A minibinder against an NADH:flavin oxidoreductase from Mycobacteriales

A phenylalanine on one of the target's β-strands lay against both the third and fourth strands of the starting binder. The target was an NADH:flavin oxidoreductase/NADH oxidase family protein from Mycobacteriales, possibly a single domain of it, and the binder was a 66-residue miniprotein. All structures and outcomes here were computed, and no affinity was measured.

Target sequence: MRTRVRDVIAVTAKISMDDGIRGGIGVSESLRTAQLLDADGTLDALELTQGSSVVRQMFLFRGDVPVDDFAAVMPQPRKTGVLLLGKKILGEFPYHDLYMLESARQFVPLMKNTKLILLGGITDFDHMSTGMAEGFDFVAMGRALLREPNLVEAIRSDRSKQTYCTHCNRCMYTVYGRTHCVLDPTSAFGAVDSARVASGEVIAGVDELAASVGGSACRD

Starting binder: MPPATEDEMRELVAAVRRAVEEYGPRSRVEVRRLRVEVFLTPEDEFVELVLRSGGSIRVLLRRRRS

In the starting model, that phenylalanine, F138, met the binder's F46 and R58. The binder's first helix ran across target residues E29 to T42, its second strand paired with the target backbone at A10, T12 and K14, and its fourth strand paired with target V139. Each candidate was made from the best design so far.

1. Next to the starting design, the T41D/E43D/R58L variant was predicted to bind far worse. No reliable pose emerged. Binder T41 had paired with the backbone of target A10 and hydrogen-bonded to T12, binder E43 had continued the pairing at V8, and binder R58 had rested on F138. Aspartate favors strands less than threonine does and may have disturbed the pairing, but the loss could not be assigned to any one mutation.

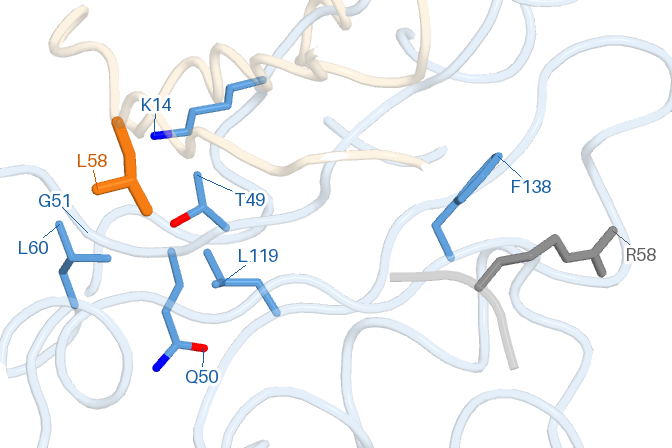
R58L overlaid on the earlier pose near target K14, L119 and F138, with the old side chain gray, the new one orange and target residues blue. Dashes in these pictures mark polar contacts in a single prediction; the text goes by what most predictions agree on, which may be fewer bonds.

2. The model's verdict on V13P was severely impaired binding. It could not place the binder with confidence. Binder V13, in the first helix, had nestled against target L36, L37 and D40. Proline has no amide hydrogen to give a helix, so it probably distorted the backbone as well as altering that fit.

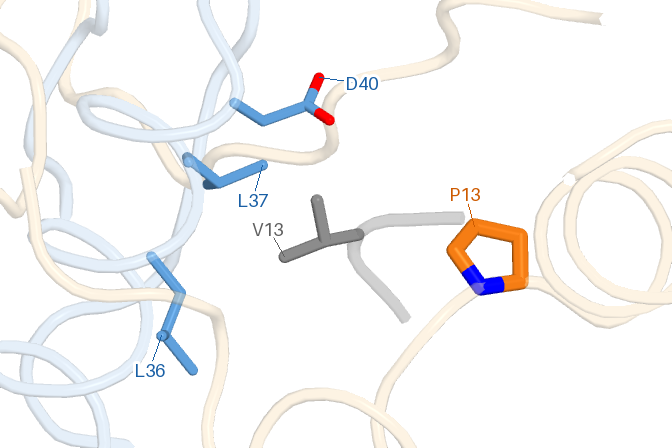
V13P overlaid on the earlier pose, with target L36, L37 and D40.

3. Applied to the starting design, E6F/I57Q strongly disfavored binding in the prediction. Again there was no dependable pose. Phenylalanine could not keep the salt bridge from binder E6 to target R32, while glutamine put a polar amide where binder I57 had met the greasy side chains of F125, M128 and M132. Either change might have been responsible.

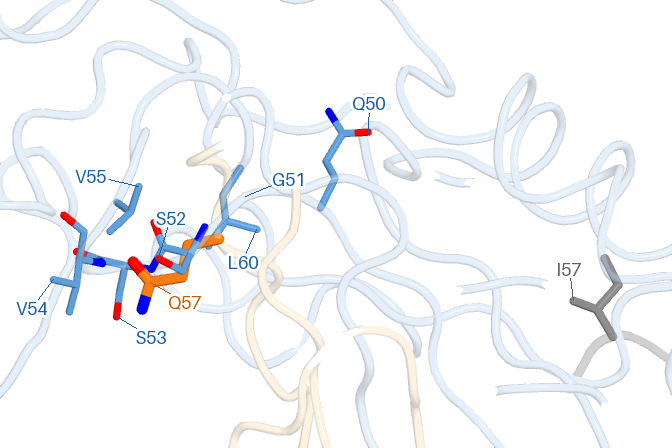
I57Q overlaid on the earlier pose, with target Q50 to V55 and L60.

4. Once L34V was introduced, the binder was predicted to be neither appreciably tighter nor weaker. The valine, in the second strand, kept leucine's contact with target I25 and also touched T33, while small gains and losses occurred elsewhere. Either aliphatic side chain seemed adequate, and the starting design was retained.

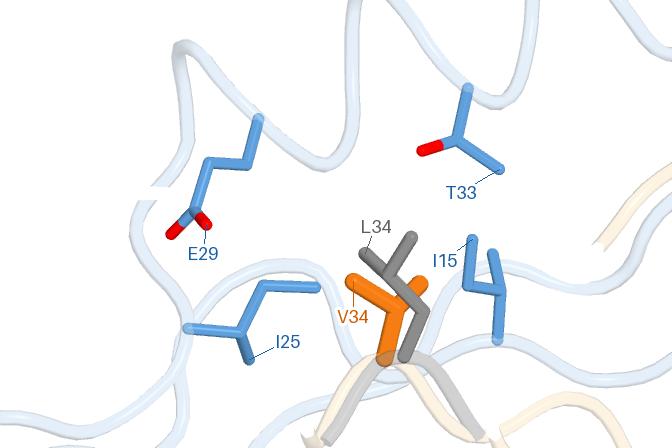
L34V with target I15, I25, E29 and T33.

5. Compared with the starting design, the V59L variant was predicted to bind better. In the fourth strand, valine had lain against target M128 and V139. Leucine reached V152 instead, the pose shifted, and binder T41 lost its hydrogen bond to target T12. The longer side chain may have suited this hydrophobic surface, though the exchange of contacts did not clearly explain the gain. This became the best design so far.

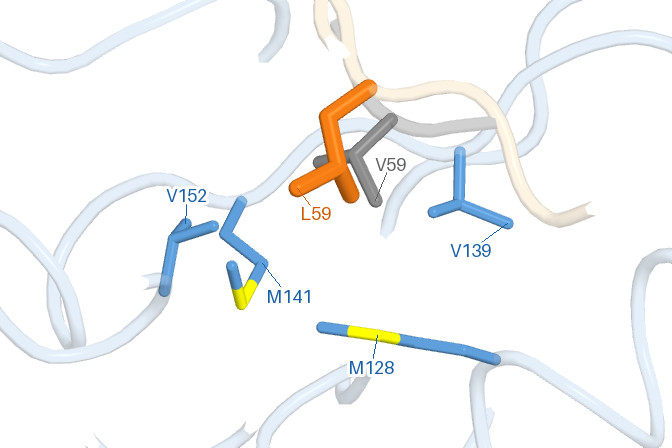
V59L with target M128, V139, M141 and V152.

6. For A4P/E43R/R64K, the model returned improved binding. The pose shifted, and binder P4 lay against target I25 and E29, where alanine had made a backbone hydrogen bond to E29. Binder R43, in the loop after the second strand, kept the backbone pairing with target V8. It added a salt bridge to D44, hydrogen bonds to the backbone of R6 and I9, and packing on I9 and A10, despite the nearby positive charge of R6. Binder K64 only grazed target E208. The arginine offered the most plausible explanation, but it was not tested alone. All three mutations were carried forward.

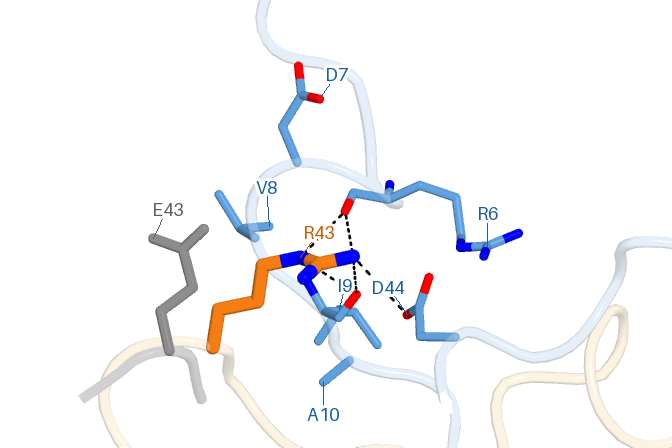
E43R with target R6, D7, V8, I9, A10 and D44.

7. Added to the best design so far, M9L/R43E/K64R was computed to disfavor binding heavily. The binder adopted a different pose. In the first helix, leucine kept only target R32 from methionine's contacts with E29, R32 and L36. Binder E43 held no lasting contact, and binder R64 merely brushed target V8. Losing the arginine's network may have hurt, but E43 and R64 had both been compatible with the starting pose, so M9L or the combination was also suspect.

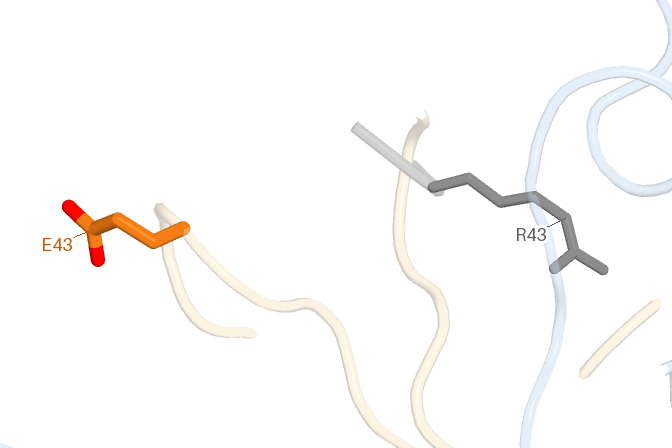
R43E with the old binder overlaid on the new pose, where no target residue is close enough to be drawn.

8. With E6K/L60S/L61V in place, the design became a much weaker binder in the model. No credible pose was found. Lysine replaced the binder's acidic partner for target R32 with a like charge, and serine removed the hydrophobic bulk that binder L60 had set against I117 and F138. Binder L61 had no persistent contact at this stage. The first two changes looked the likelier causes, though neither was isolated.

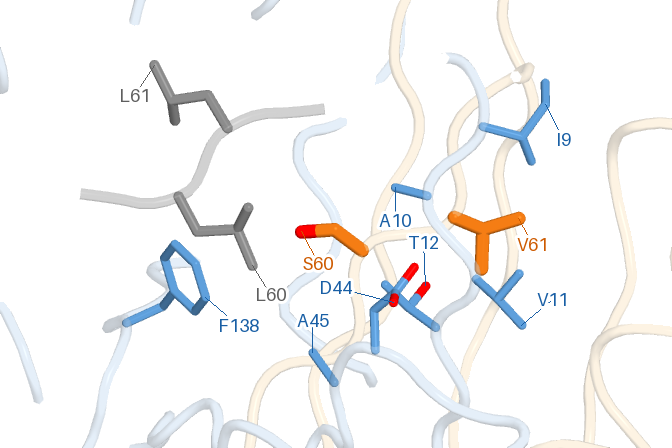
L60S and L61V overlaid on the earlier pose, with target I9 to T12, D44, A45 and F138.

9. Beside the best design so far, the V13L variant was expected to bind far worse. Its placement on the target was uncertain. Leucine is hydrophobic and comfortable in helices, so the result suggested a problem of shape: the space against target L36, L37 and D40 may not have accommodated anything longer than valine.

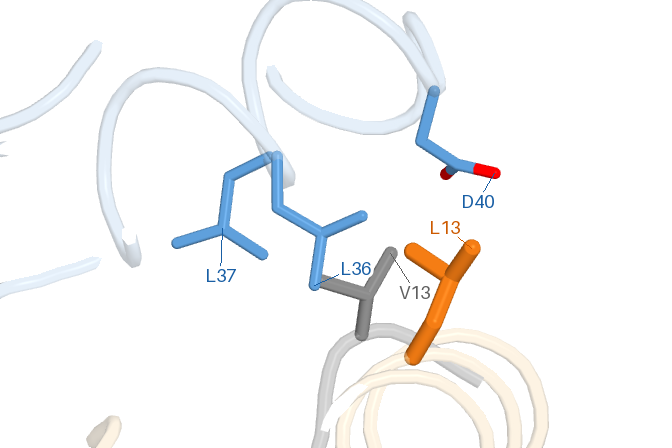
V13L with target L36, L37 and D40.

10. The calculation for F39A/L49A/L51G showed essentially unaltered binding. The pose shifted, and binder A39 lost the ring's contact with target K14 but kept the backbone pairing with T12. In the third strand, A49 gave up leucine's contact with target R156, while position 51 had no regular contact before or after. These side chains appeared dispensable, with the main chain probably mattering more at position 39. The mutations were not kept.

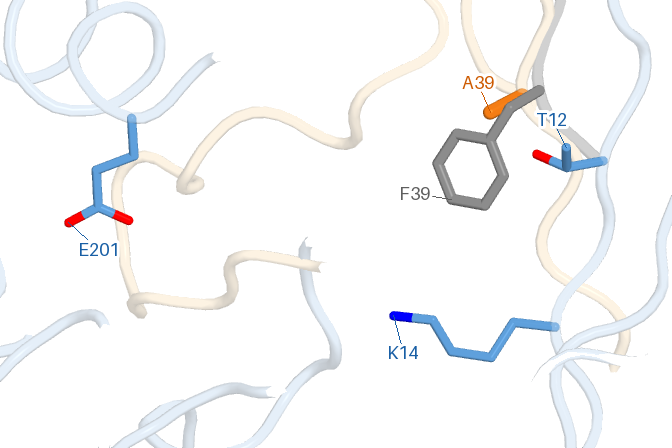
F39A with target T12, K14 and E201.

11. Applied to the best design so far, E48Y/R63H was about neutral for predicted binding. Neither binder position had held a stable contact. In a shifted pose, the tyrosine in the third strand reached target F138, the histidine skimmed T12 and E47, and binder R43 gained a hydrogen bond to the backbone of target D7. The extra contacts brought no evident benefit, and the pair was left behind.

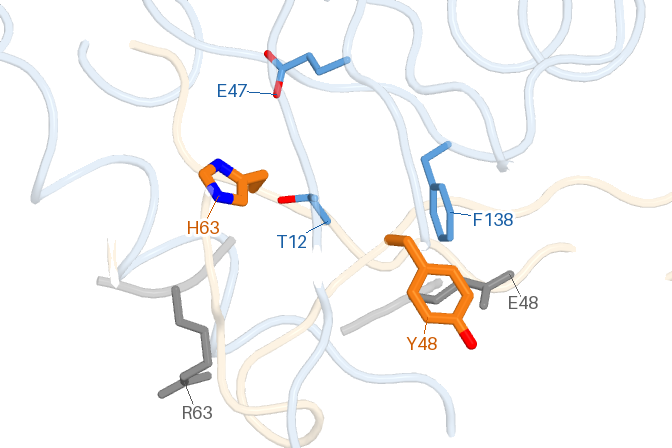
R63H and E48Y with the old binder overlaid on the new pose, near target T12, E47 and F138.

12. Once V13T was made, the design became a far weaker binder by prediction. The model settled on no trustworthy pose. Threonine is nearly the shape of valine but swaps a methyl for a hydroxyl, which was presumably costly to bury against target L36 and L37. Taken with proline and leucine, this suggested that the position needed a compact, nonpolar side chain on an intact helix.

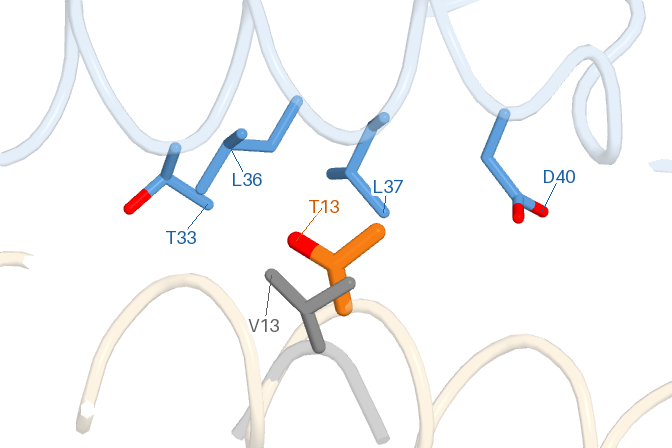
V13T with target T33, L36, L37 and D40.

13. Relative to the best design so far, the V47Y variant was predicted to bind about equally well. Binder V47, in the third strand, had no consistent target contact, and tyrosine made only glancing contact with F138. The pose shifted and binder L59 came away from target M128. The ring seemed to find little to hold, and it was not adopted.

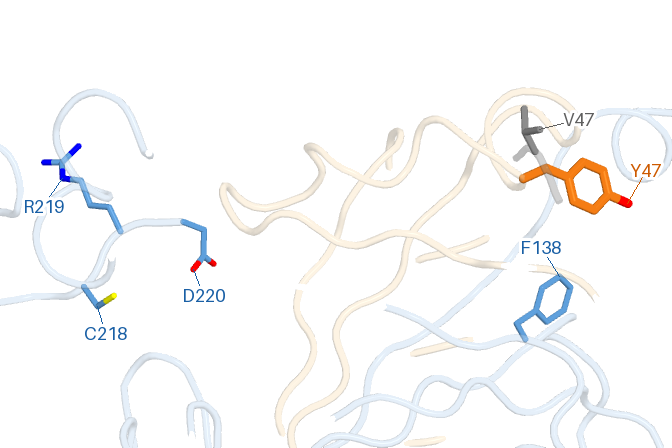
V47Y with target F138, C218, R219 and D220.

14. Model output for V47L/L49F indicated little change in binding. Neither new side chain engaged the target steadily. As the pose shifted, binder position 49 lost target R156 and binder L59 again lost M128. Since position 49 had now accepted both alanine and phenylalanine, it probably contributed little. The best design so far stood.

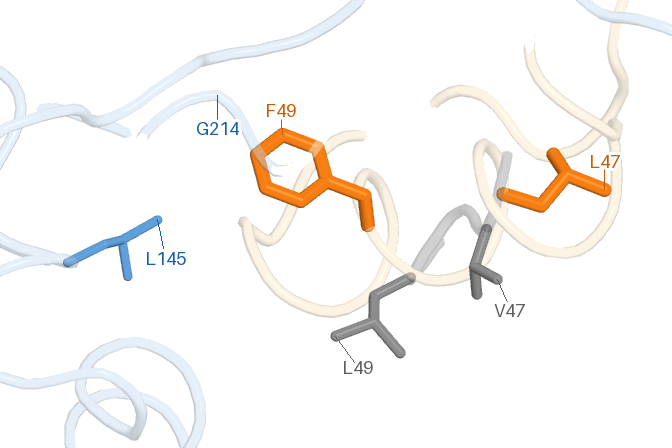
L49F and V47L with the old binder overlaid on the new pose, near target L145 and G214.

15. Introduced into the best design so far, P3D disfavored modelled binding. Binder P3, in the N-terminal loop, had rested against target E29. Aspartate stayed against that glutamate in a shifted pose, bringing negative charges together. Repulsion was the natural inference, and proline was retained.

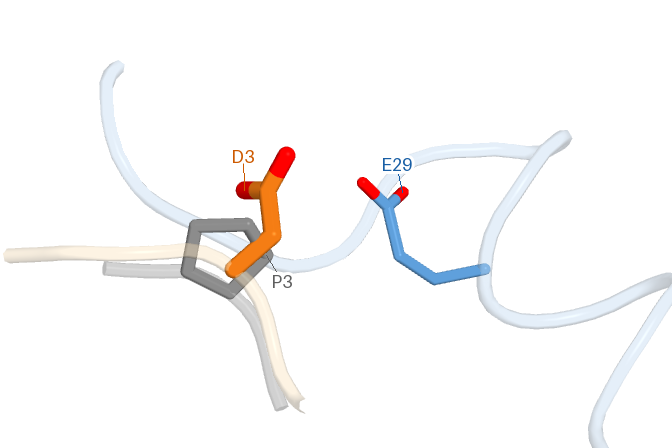
P3D with target E29.

16. With M9Y/L59V introduced, the design became a tighter binder in the prediction. Binder Y9 kept target R32 and L36 and traded E29 for T33, offering a broad ring to the target helix. Binder V59 left target V152 and regained V139, still touching M128. In the shifted pose, binder R58 recovered its packing on F138 and its backbone pairing with V139. Binder R10 moved away from the like charge of target R32, while binder P3 and P4 lost E29 and I25, respectively. Leucine had earlier outperformed valine at position 59, which hinted at a role for tyrosine, but the background had changed and neither mutation could be credited alone. Both were kept.

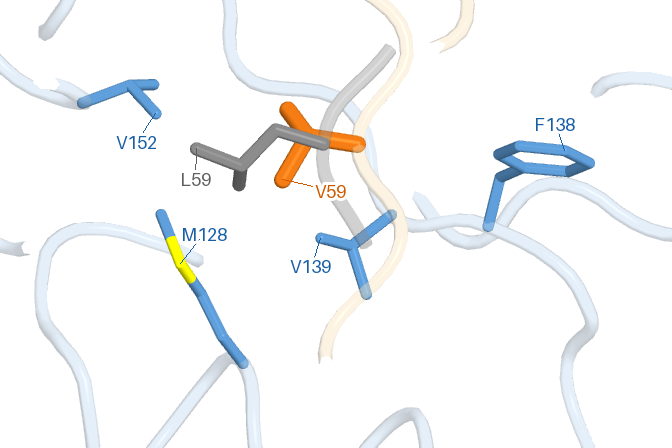
L59V with target M128, F138, V139 and V152.

That last candidate was the best overall. It differed from the start by A4P/M9Y/E43R/R64K, had a confidently modelled interface and was predicted to bind far better.

Final binder: MPPPTEDEYRELVAAVRRAVEEYGPRSRVEVRRLRVEVFLTPRDEFVELVLRSGGSIRVLLRRKRS

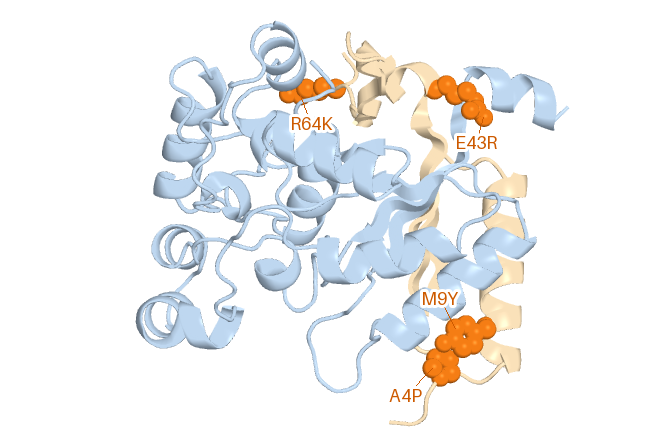
The whole final complex, with the target pale blue, the binder pale orange and the side chains that differ from the start as orange spheres.

The predictions favored a binder that paired its backbone with the target at V8 to K14 and at V139, and laid a helix across R32 to T42. The clearest preference was for valine at binder position 13, against target L36 and D40, where proline, leucine and threonine were all heavily disfavored. An acid at binder position 3, beside target E29, was also best avoided. Evidence from combined mutations supported tyrosine at binder position 9 against target R32, T33 and L36, arginine at 43 near target D44, and glutamate at 6 opposite target R32. It likewise favored hydrophobic side chains over polar ones at binder 57 and 60, covering target F125, M128, M132 and I117. Binder position 59 accepted valine or leucine depending on context, while the changes tried at 34, 39, 47 to 49, 51 and 63 made little predicted difference.